# A minibinder interface on an Acinetobacter M23 protein

A tryptophan on a strand was the most distinctive residue of the site studied on the target, a peptidase M23 domain-containing protein from Acinetobacter. All structures and binding effects described here were computed, not measured.

Target sequence: MGKYKHLITMFFVCFVNAAYAKNSIQSCEEAVTKLTVNKKHDFNLMSKSCDFEENPFIENFLINGKQKRFVNKYSMDGGKWPQKLEAVSIYKQKNKVPVLITLHTQRWDTPTINGVTYSINLYKIINNNEGVNLIDISKILGEDKSGLDGVSDDYMHFKFKDINSIKEWLDKNYK

Starting minibinder, 67 residues: MEILKKIPKGLTKKEAEKFIEELKKKAEKEYGKKPKYLFRSPGNDPKVEYWIFKLGNKFIPIEYKKE

The two are predicted to dock like this:
């Protein structure tokens, strides 16, 4: 019983923040996620999600102070089904360059398909005198960079549905 | 692949089938890979449907008109 009031307060704060972000863009929504690479440097990932009738898309930018770096853009023809930035995280391994992980999803719920398509991107985060830069290393995932989890004609499984599964793979394969 | 840079729109179902056969041939010749069919989905326009393929790590939607 004592923790019940604390949980209610947390929910209200979350709702207020989401509403404010939604009001800042005409046909588009922006969300910001704080990312910590080290204690001295904070980055923000700004995700711009636009729901244009024929061309919905998500664009992601890495913000470091006043600098804004393009990360990636996702859209898929065939869907009026906007992609969602499902998760974003920083992967750290001792004595290795940190890796930005983005995980995008798109839900498909129709008479012919009940499932989710997943897209993973991996970027080395490089700081230098000119600011922050990203090196796309997503190809190390091979065919597992993307996939379908769900039921259509066949039942298909995709193994990287969350950040933890991606980080566990990186623990073994990031050199 | 040049074929992926501009996927045709407004195709009939038969034209989409022909395009898919062309895609299969070019993908195998240029990359040694075959596109894999994943699923079919209706579009927001009730007059069209989509076939969604995967080639390597890219999703490839092919639009066609319903009959």
């Amino acid at each position: 019983m004592g923790k019940y009031k604390h949980l209610i307060t947390m929910f209200f704060v979350c709702f207020v923040n989401a509403a404010y972000a939604k009001n800042s863009i005409q046909s588009c929504e922006e969300a910001v996620t704080k990312l910590t690479v080290n204690k001295k440097h904070d980055f923000n990932l700004m995700s711009k999600s636009c729901d244009f009738e024929e061309n919905p898309f998500i664009e992601n930018f890495l913000i470091n102070g006043k600098q804004k770096r393009f990360v990636n853009k996702y859209s898929m023809d065939g869907g009026k089904w906007p992609q969602k930035l499902e998760a974003v995280s920083i992967y750290k391994q001792k004595n290795k360059v940190p890796v930005l992980i983005t995980l995008h999803t798109q839900r498909w719920d129709t008479p012919t398909i009940n499932g989710v398509t997943y897209s993973i991107n991996l970027y080395k985060i490089i700081n230098n005198n000119e600011g922050v830069n990203l090196i796309d290393i997503s190809k190390i995932l091979g065919e597992d960079k993307s996939g379908l989890d769900g039921v259509s004609d066949d039942y298909m499984h995709f193994k990287f549905k969350d950040i933890n599964s991606i980080k566990e793979w990186l623990d073994k394969n990031y050199k | 692949m040049e074929i992926l840079k501009k996927i045709p729109k407004g195709l009939t179902k038969k034209e989409a089938e022909k395009f898919i056969e062309e895609l299969k041939k070019k993908a195998e010749k240029e990359y040694g890979k075959k596109p894999k069919y994943l699923f079919r989905s209706p579009g927001n326009d009730p007059k069209v449907e989509y076939w969604i393929f995967k080639l390597g790590n890219k999703f490839i939607p092919i639009e066609y008109k319903k009959e």

That tryptophan, Trp108, met binder residues Phe39, Ser41 and Ile52. The binder's first strand made backbone hydrogen bonds to target Thr112 and Ser152, its second paired Lys54 with target Glu143, and its third laid Phe59 against target Met76, Thr117, Ser146 and Gly147. Each mutant was made from, and compared with, the best design so far, called the incumbent.

## The strand face and its loops

Per the model, Tyr37Phe with Phe59Tyr probably impaired recognition severely. Binder Tyr37 had only grazed target Asp153, whereas Phe59 had been well packed, and the mutant could not be placed reliably. Burying a new hydroxyl at position 59 may have been costly, but neither edit was isolated, and neither was kept.

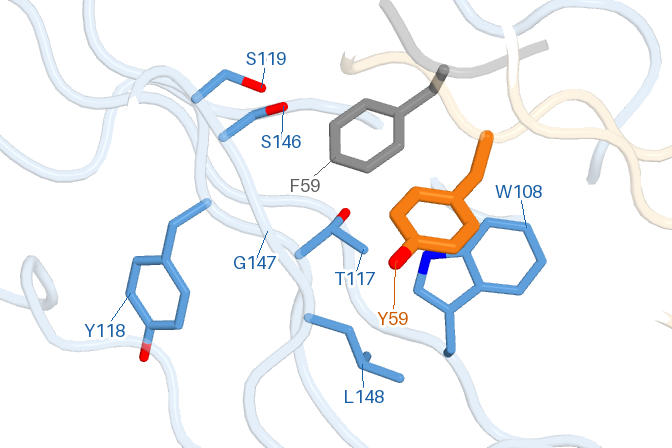
Phe59Tyr near target Thr117, Ser146 and Gly147, with the old side chain gray, the new one orange and target residues blue. Dashes in these pictures mark polar contacts in a single prediction; only those that persist from model to model count as bonds in the text.

Applied to the incumbent, Ser41Val favored predicted binding and was carried forward. On the first strand, serine had touched only target Trp108, while valine also reached Trp81, Thr110 and Ile113. A branched, nonpolar side chain plausibly filled this hydrophobic patch better than a small polar one. Binder Tyr50 also gained contact with target Trp81 and a hydrogen bond to the Gly78 backbone.

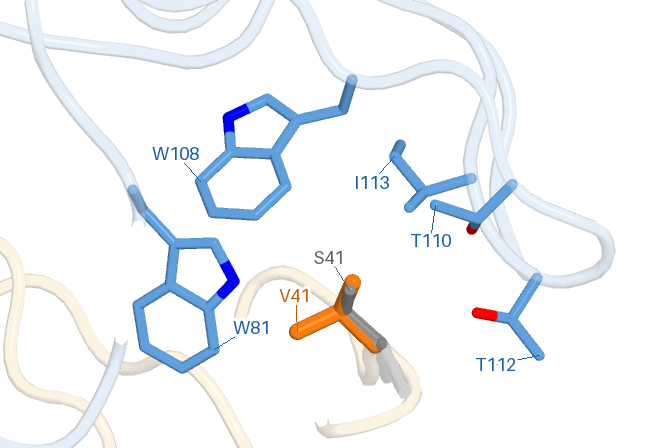
Ser41Val among target Trp81, Trp108, Thr110 and Ile113.

After Lys33Leu and Tyr50Trp, the binder was expected to bind much as before, and the incumbent stayed. Loop position 33 made no steady target contact. On the second strand, tryptophan preserved packing against target Gly78 and Trp81 but lost tyrosine's hydrogen bond, a loss that gains elsewhere may have offset.

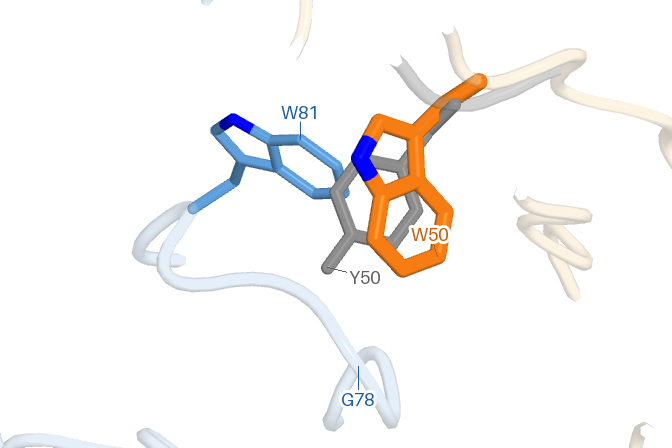
Tyr50Trp beside target Gly78 and Trp81.

The prediction for Arg40Asn with Asn57Leu was strongly affinity-reducing. Binder position 40 retained its backbone hydrogen bond to target Thr112 but stopped packing against it, while loop position 57 still touched target Lys145. Arginine's reach may have mattered, although so small a contact change hardly explained the size of the loss.

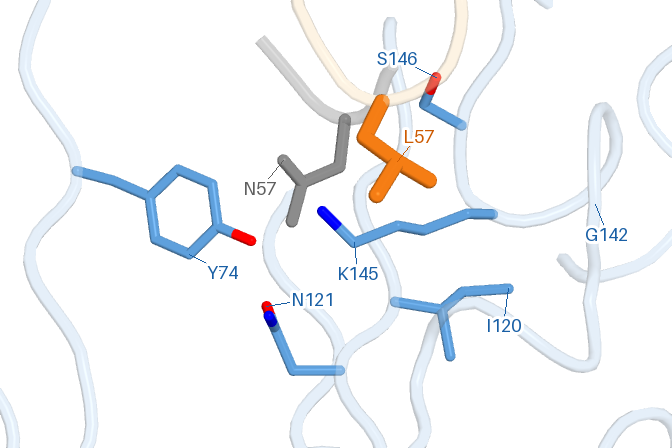
Asn57Leu near target Tyr74, Lys145 and Ser146.

According to the model, Asn44Asp with Ile52Val probably enhanced recognition, and this mutant became the incumbent. Loop residue 44 went from brushing target Lys80 to forming a salt bridge with it, while strand residue 52 lost its faint contact with target Met76 and Trp81. Binder Tyr37 and Arg40 also settled against target Asp153. Charge pairing may have helped, but the edits were not separated.

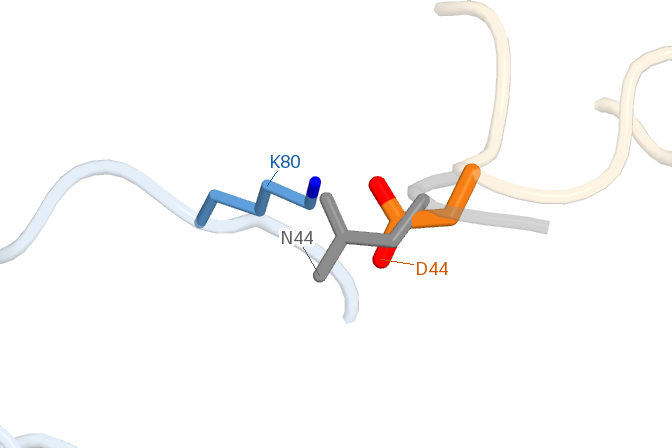
Asn44Asp beside target Lys80.

Introduced together, Phe39Tyr, Glu49Arg and Gly56Gln strongly disfavored modelled binding, leaving no dependable bound arrangement. Binder Phe39 had nestled among target Trp108, Ile113, Thr117 and Leu148, a largely nonpolar setting that might reject a hydroxyl. However, binder Gly56 had made a backbone hydrogen bond to target Ser146, and binder Glu49 had skimmed target Thr112, so any of these edits could have contributed.

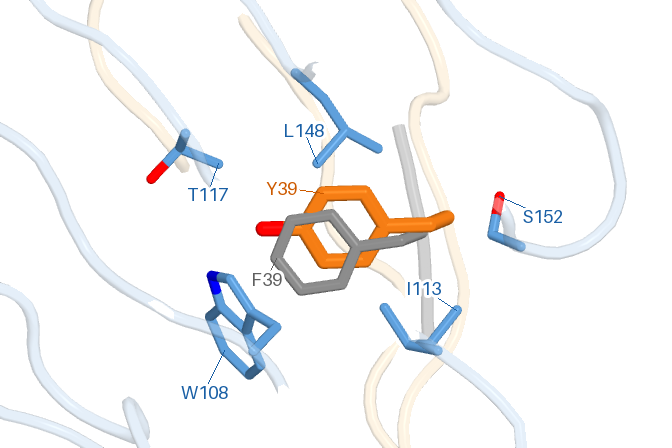
Phe39Tyr among target Trp108, Ile113, Thr117 and Leu148.

## The loops and the surrounding scaffold

After Pro42Leu, Asp44Glu and Asn57Glu, the binder was predicted to bind more loosely. Its residue 42 exchanged target Thr110 for Pro111, residue 44 lost the salt bridge to target Lys80, and residue 57 traded target Lys145 for a backbone hydrogen bond to Ser119. Retaining a negative charge thus did not preserve the bridge, although each edit's share of the loss remained unknown.

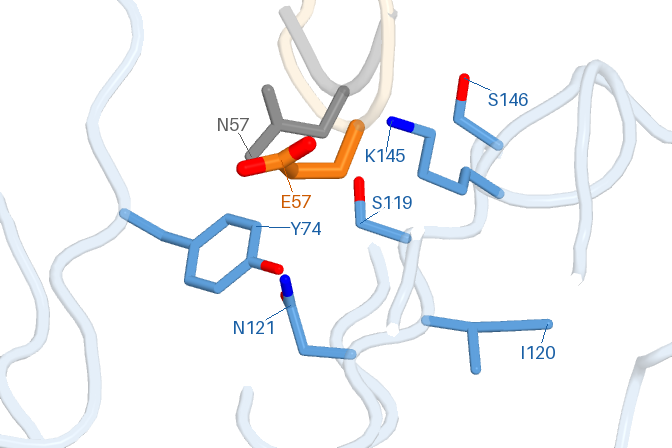
Asn57Glu near target Tyr74, Ser119 and Lys145.

Lys33Leu alone was computed to be affinity-neutral and was not retained. Neither side chain engaged the target steadily from this loop, and the contact shifts elsewhere brought no evident net benefit.

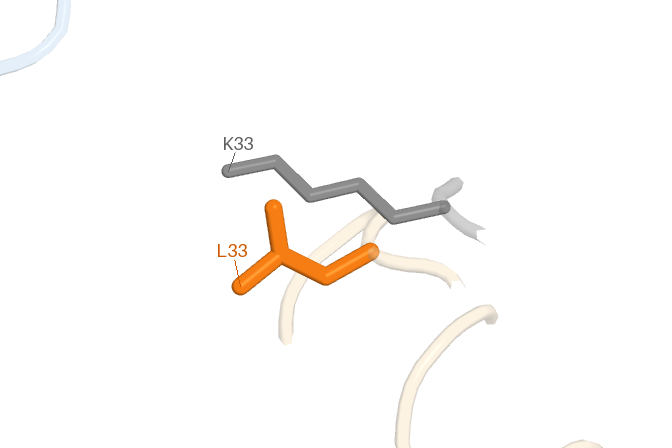
Lys33Leu, with no target residue close enough to be drawn.

Per the model, Pro35Leu with Asn57Gly probably left recognition intact, and the incumbent stood. Binder position 35 had no steady partner, while Gly57 replaced packing against target Lys145 with a backbone hydrogen bond to Ser146. Contacts lost by binder Leu38 and Arg40 may have cancelled any gain.

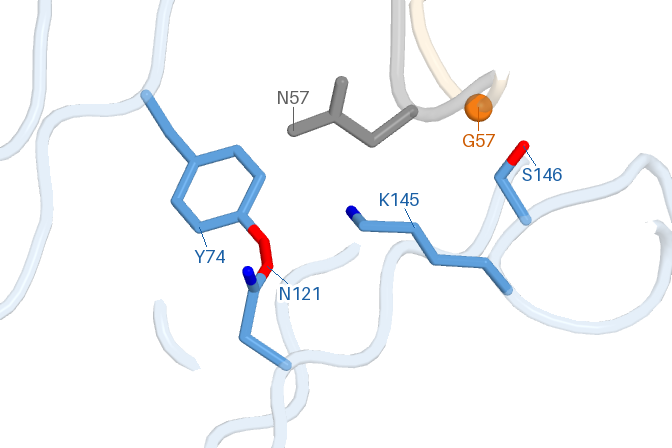
Asn57Gly near target Tyr74, Lys145 and Ser146.

Applied to the incumbent, Phe59Tyr with Pro61Glu heavily disfavored predicted binding. On the third strand, Phe59 had rested against target Thr117 and Ser146, and Pro61 against target Asp77; the mutant yielded no trustworthy complex. The hydroxyl was again suspect, but glutamate beside an acidic target residue could also have been repelled.

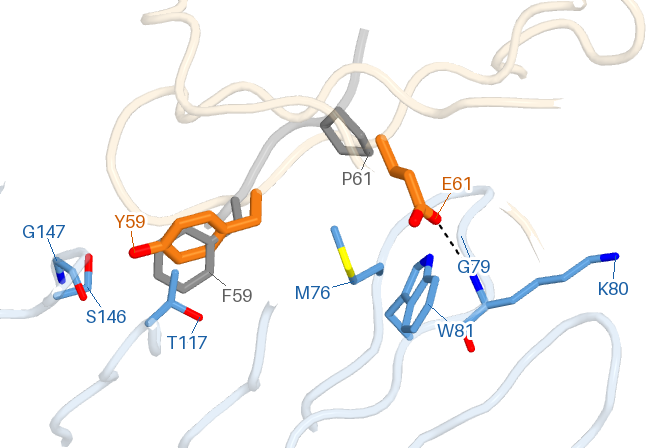
Phe59Tyr and Pro61Glu near target Met76, Trp81, Thr117 and Ser146.

After Phe19Tyr, modelled binding remained about the same, and the edit was set aside. This helical position lacked steady target contact with either ring, so the hydroxyl offered nothing directly to the interface.

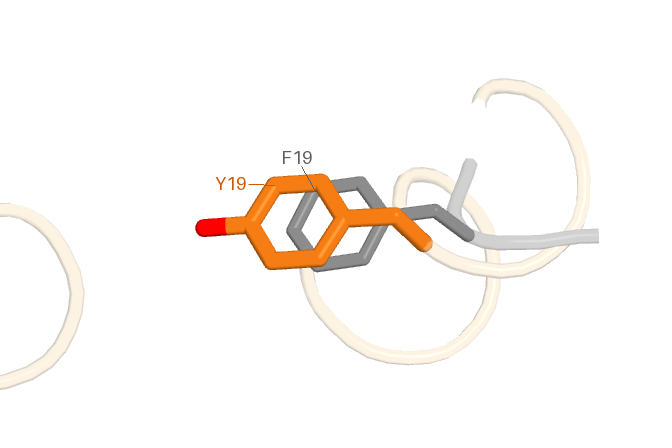
Phe19Tyr, with no target residue near enough to appear.

The combination of Phe19Tyr, Lys33Leu and Asn57Gly was predicted to be affinity-enhancing, and all three edits entered the incumbent. Only residue 57 engaged the target, again exchanging Lys145 packing for a backbone hydrogen bond to Ser146, which binder Gly56 relinquished. Binder Tyr50 regained its bond to target Gly78, and Phe59 its contact with target Gly147. Glycine's flexibility may have suited the loop, but each edit had already appeared in a neutral mutant, and the contacts did not fully explain their joint benefit.

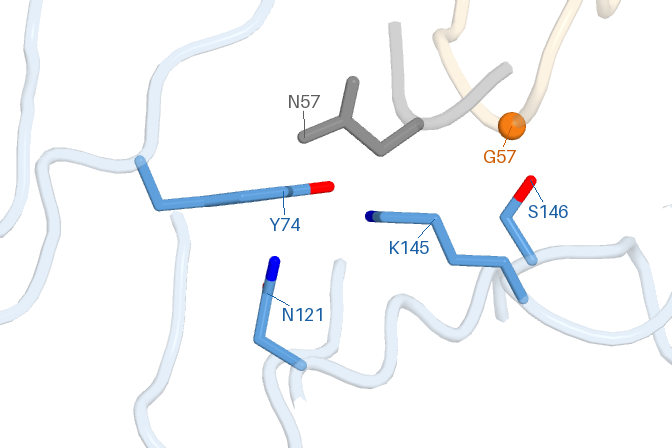
Asn57Gly beside target Asn121, Lys145 and Ser146.

## The first strand and the loop facing target Ser146

In the model, Arg40Ser with Phe59Met probably impaired recognition greatly, and the binder shifted position. Serine kept the backbone bond to target Thr112 but lost arginine's packing there and its salt bridge to Asp153. Methionine retained target Thr117 and Ser146 but lost Met76, Tyr118 and Gly147. Either the missing charge or the missing flat ring could have been responsible.

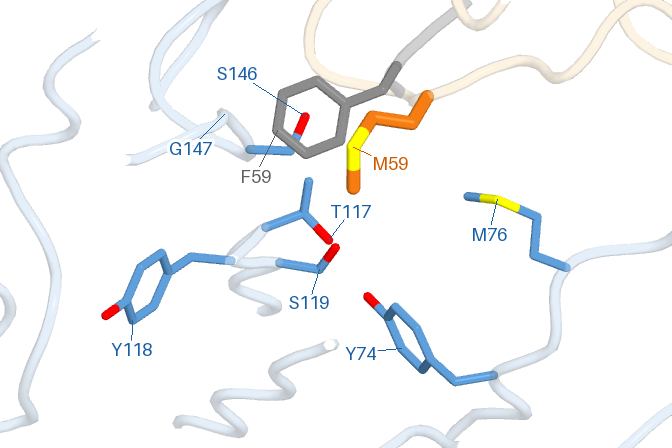
Phe59Met among target Met76, Thr117, Tyr118 and Ser146.

Applied together, Ile7Val, Arg40His and Gly57Tyr strongly disfavored computed binding. Binder position 7 made no steady contact, and Tyr57 kept the bond to target Ser146 while adding Lys145 packing. Histidine preserved the contacts with target Thr112 but not the Asp153 salt bridge. This again suggested a need for a long cationic side chain, though replacing the loop glycine might also have hurt.

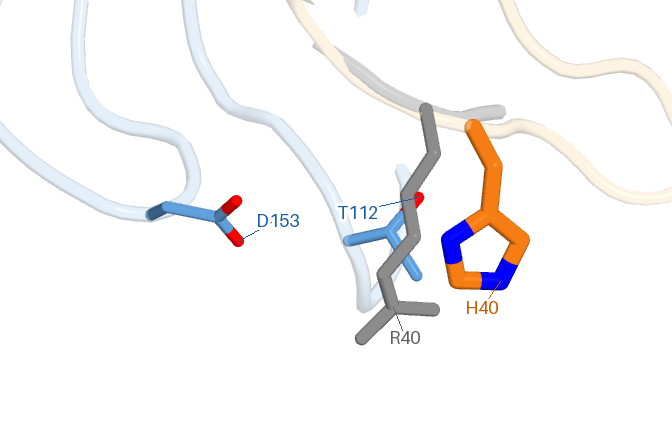
Arg40His beside target Thr112 and Asp153.

After Gly57Glu alone, the binder was expected to bind more loosely. Glutamate touched target Tyr74, and its backbone bonded to Ser119 instead of Ser146, while binder Phe59 lost target Gly147. This isolated edit showed a modelled preference for glycine over glutamate, perhaps because glycine seated the loop and adjoining strand better.

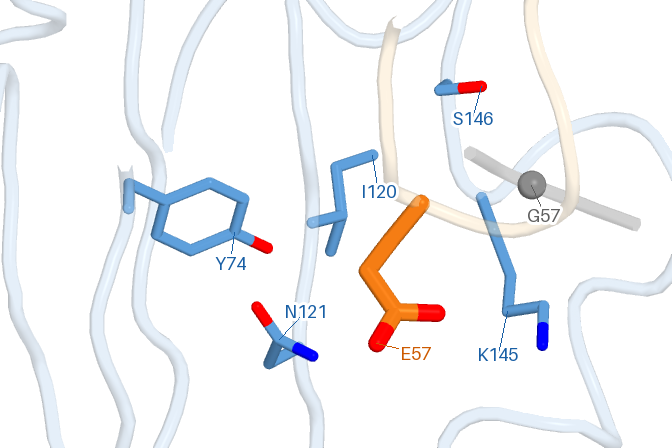
Gly57Glu near target Tyr74, Lys145 and Ser146.

The prediction for Leu38Met, Phe39Tyr and Gly57Met was sharply affinity-reducing, with no reliable placement on the target. The original residues had engaged target Met156, the Trp108 patch and Ser146, respectively. Both mutants carrying Tyr39 thus fared badly, consistent with a poorly tolerated hydroxyl, although that edit was never tested alone.

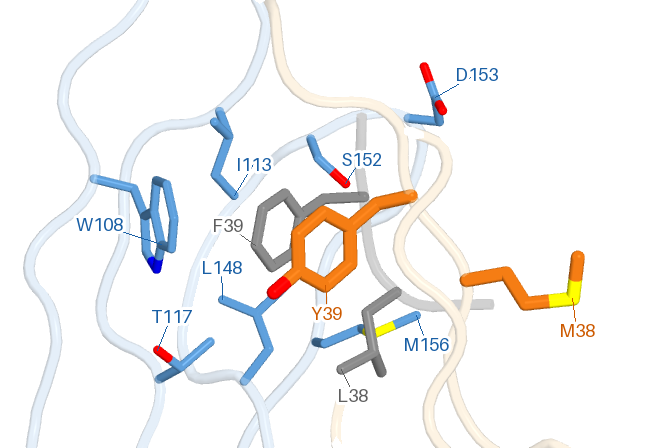
Phe39Tyr and Leu38Met, laid onto the earlier design's pose, near target Trp108, Leu148 and Met156.

Per the model, Leu38Phe with Asp44Glu probably impaired recognition. Phenylalanine added target Gly147 and Leu148 to the existing Met156 contact, and glutamate rested against target Lys80, which binder Asp44 by then only grazed. However, binder Phe39 lost target Leu148, and Arg40 lost its salt bridge. The larger ring may have gained contacts at its neighbors' expense.

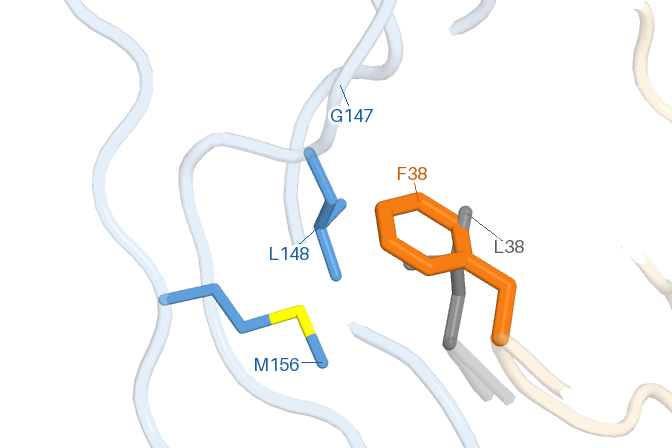
Leu38Phe beside target Gly147, Leu148 and Met156.

Applied to the incumbent, Leu38Gly with Arg40Met greatly disfavored predicted binding, and no convincing complex emerged. Glycine removed the side chain that had met target Met156 and may have loosened the strand, while methionine lacked the charge to pair with target Asp153.

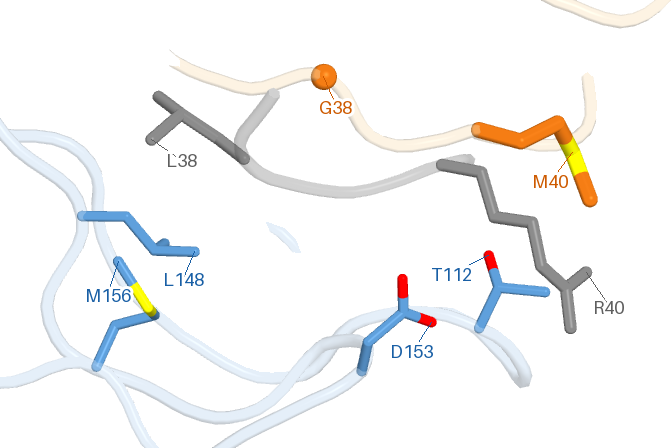
Arg40Met and Leu38Gly near target Thr112, Asp153 and Met156.

## The interface as a whole

The best design was the incumbent carrying Phe19Tyr, Lys33Leu, Ser41Val, Asn44Asp, Ile52Val and Asn57Gly. Its predicted binding was far better than that of the starting design, and its interface was modelled with confidence.

Final sequence: MEILKKIPKGLTKKEAEKYIEELKKKAEKEYGLKPKYLFRVPGDDPKVEYWVFKLGGKFIPIEYKKE

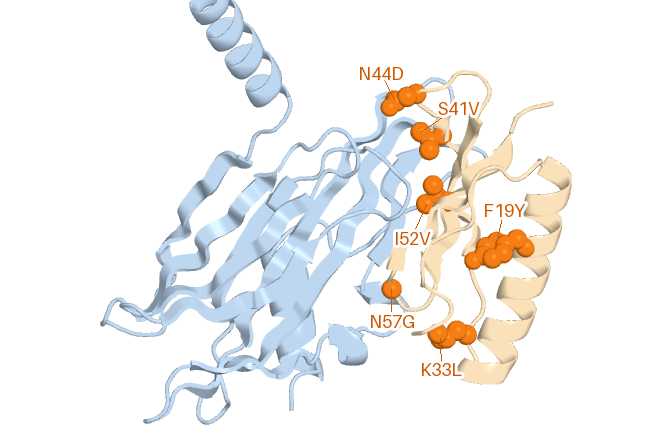
The final complex, with the target pale blue, the binder pale orange and side chains differing from the start as orange spheres.

The predictions favored a nonpolar binder core: Phe39 and Val41 against the patch around target Trp108, Phe59 against target Met76 and Thr117, and Leu38, Pro42 and Pro61 alongside. Around it, they favored Arg40 paired with target Asp153 and a flexible Gly57 bonded to target Ser146. Binder Tyr37, Tyr50 and Lys54 supplied further polar contacts, while Asp44, near target Lys80, was favored only in company with Val52.

Single edits supported valine over serine at position 41 and glycine over glutamate at 57. Less directly, through combined edits, the predictions argued against hydroxyls on the rings at 39 and 59, replacing Leu38 or Arg40, glutamate at 44 or 61, and bulky side chains at 57.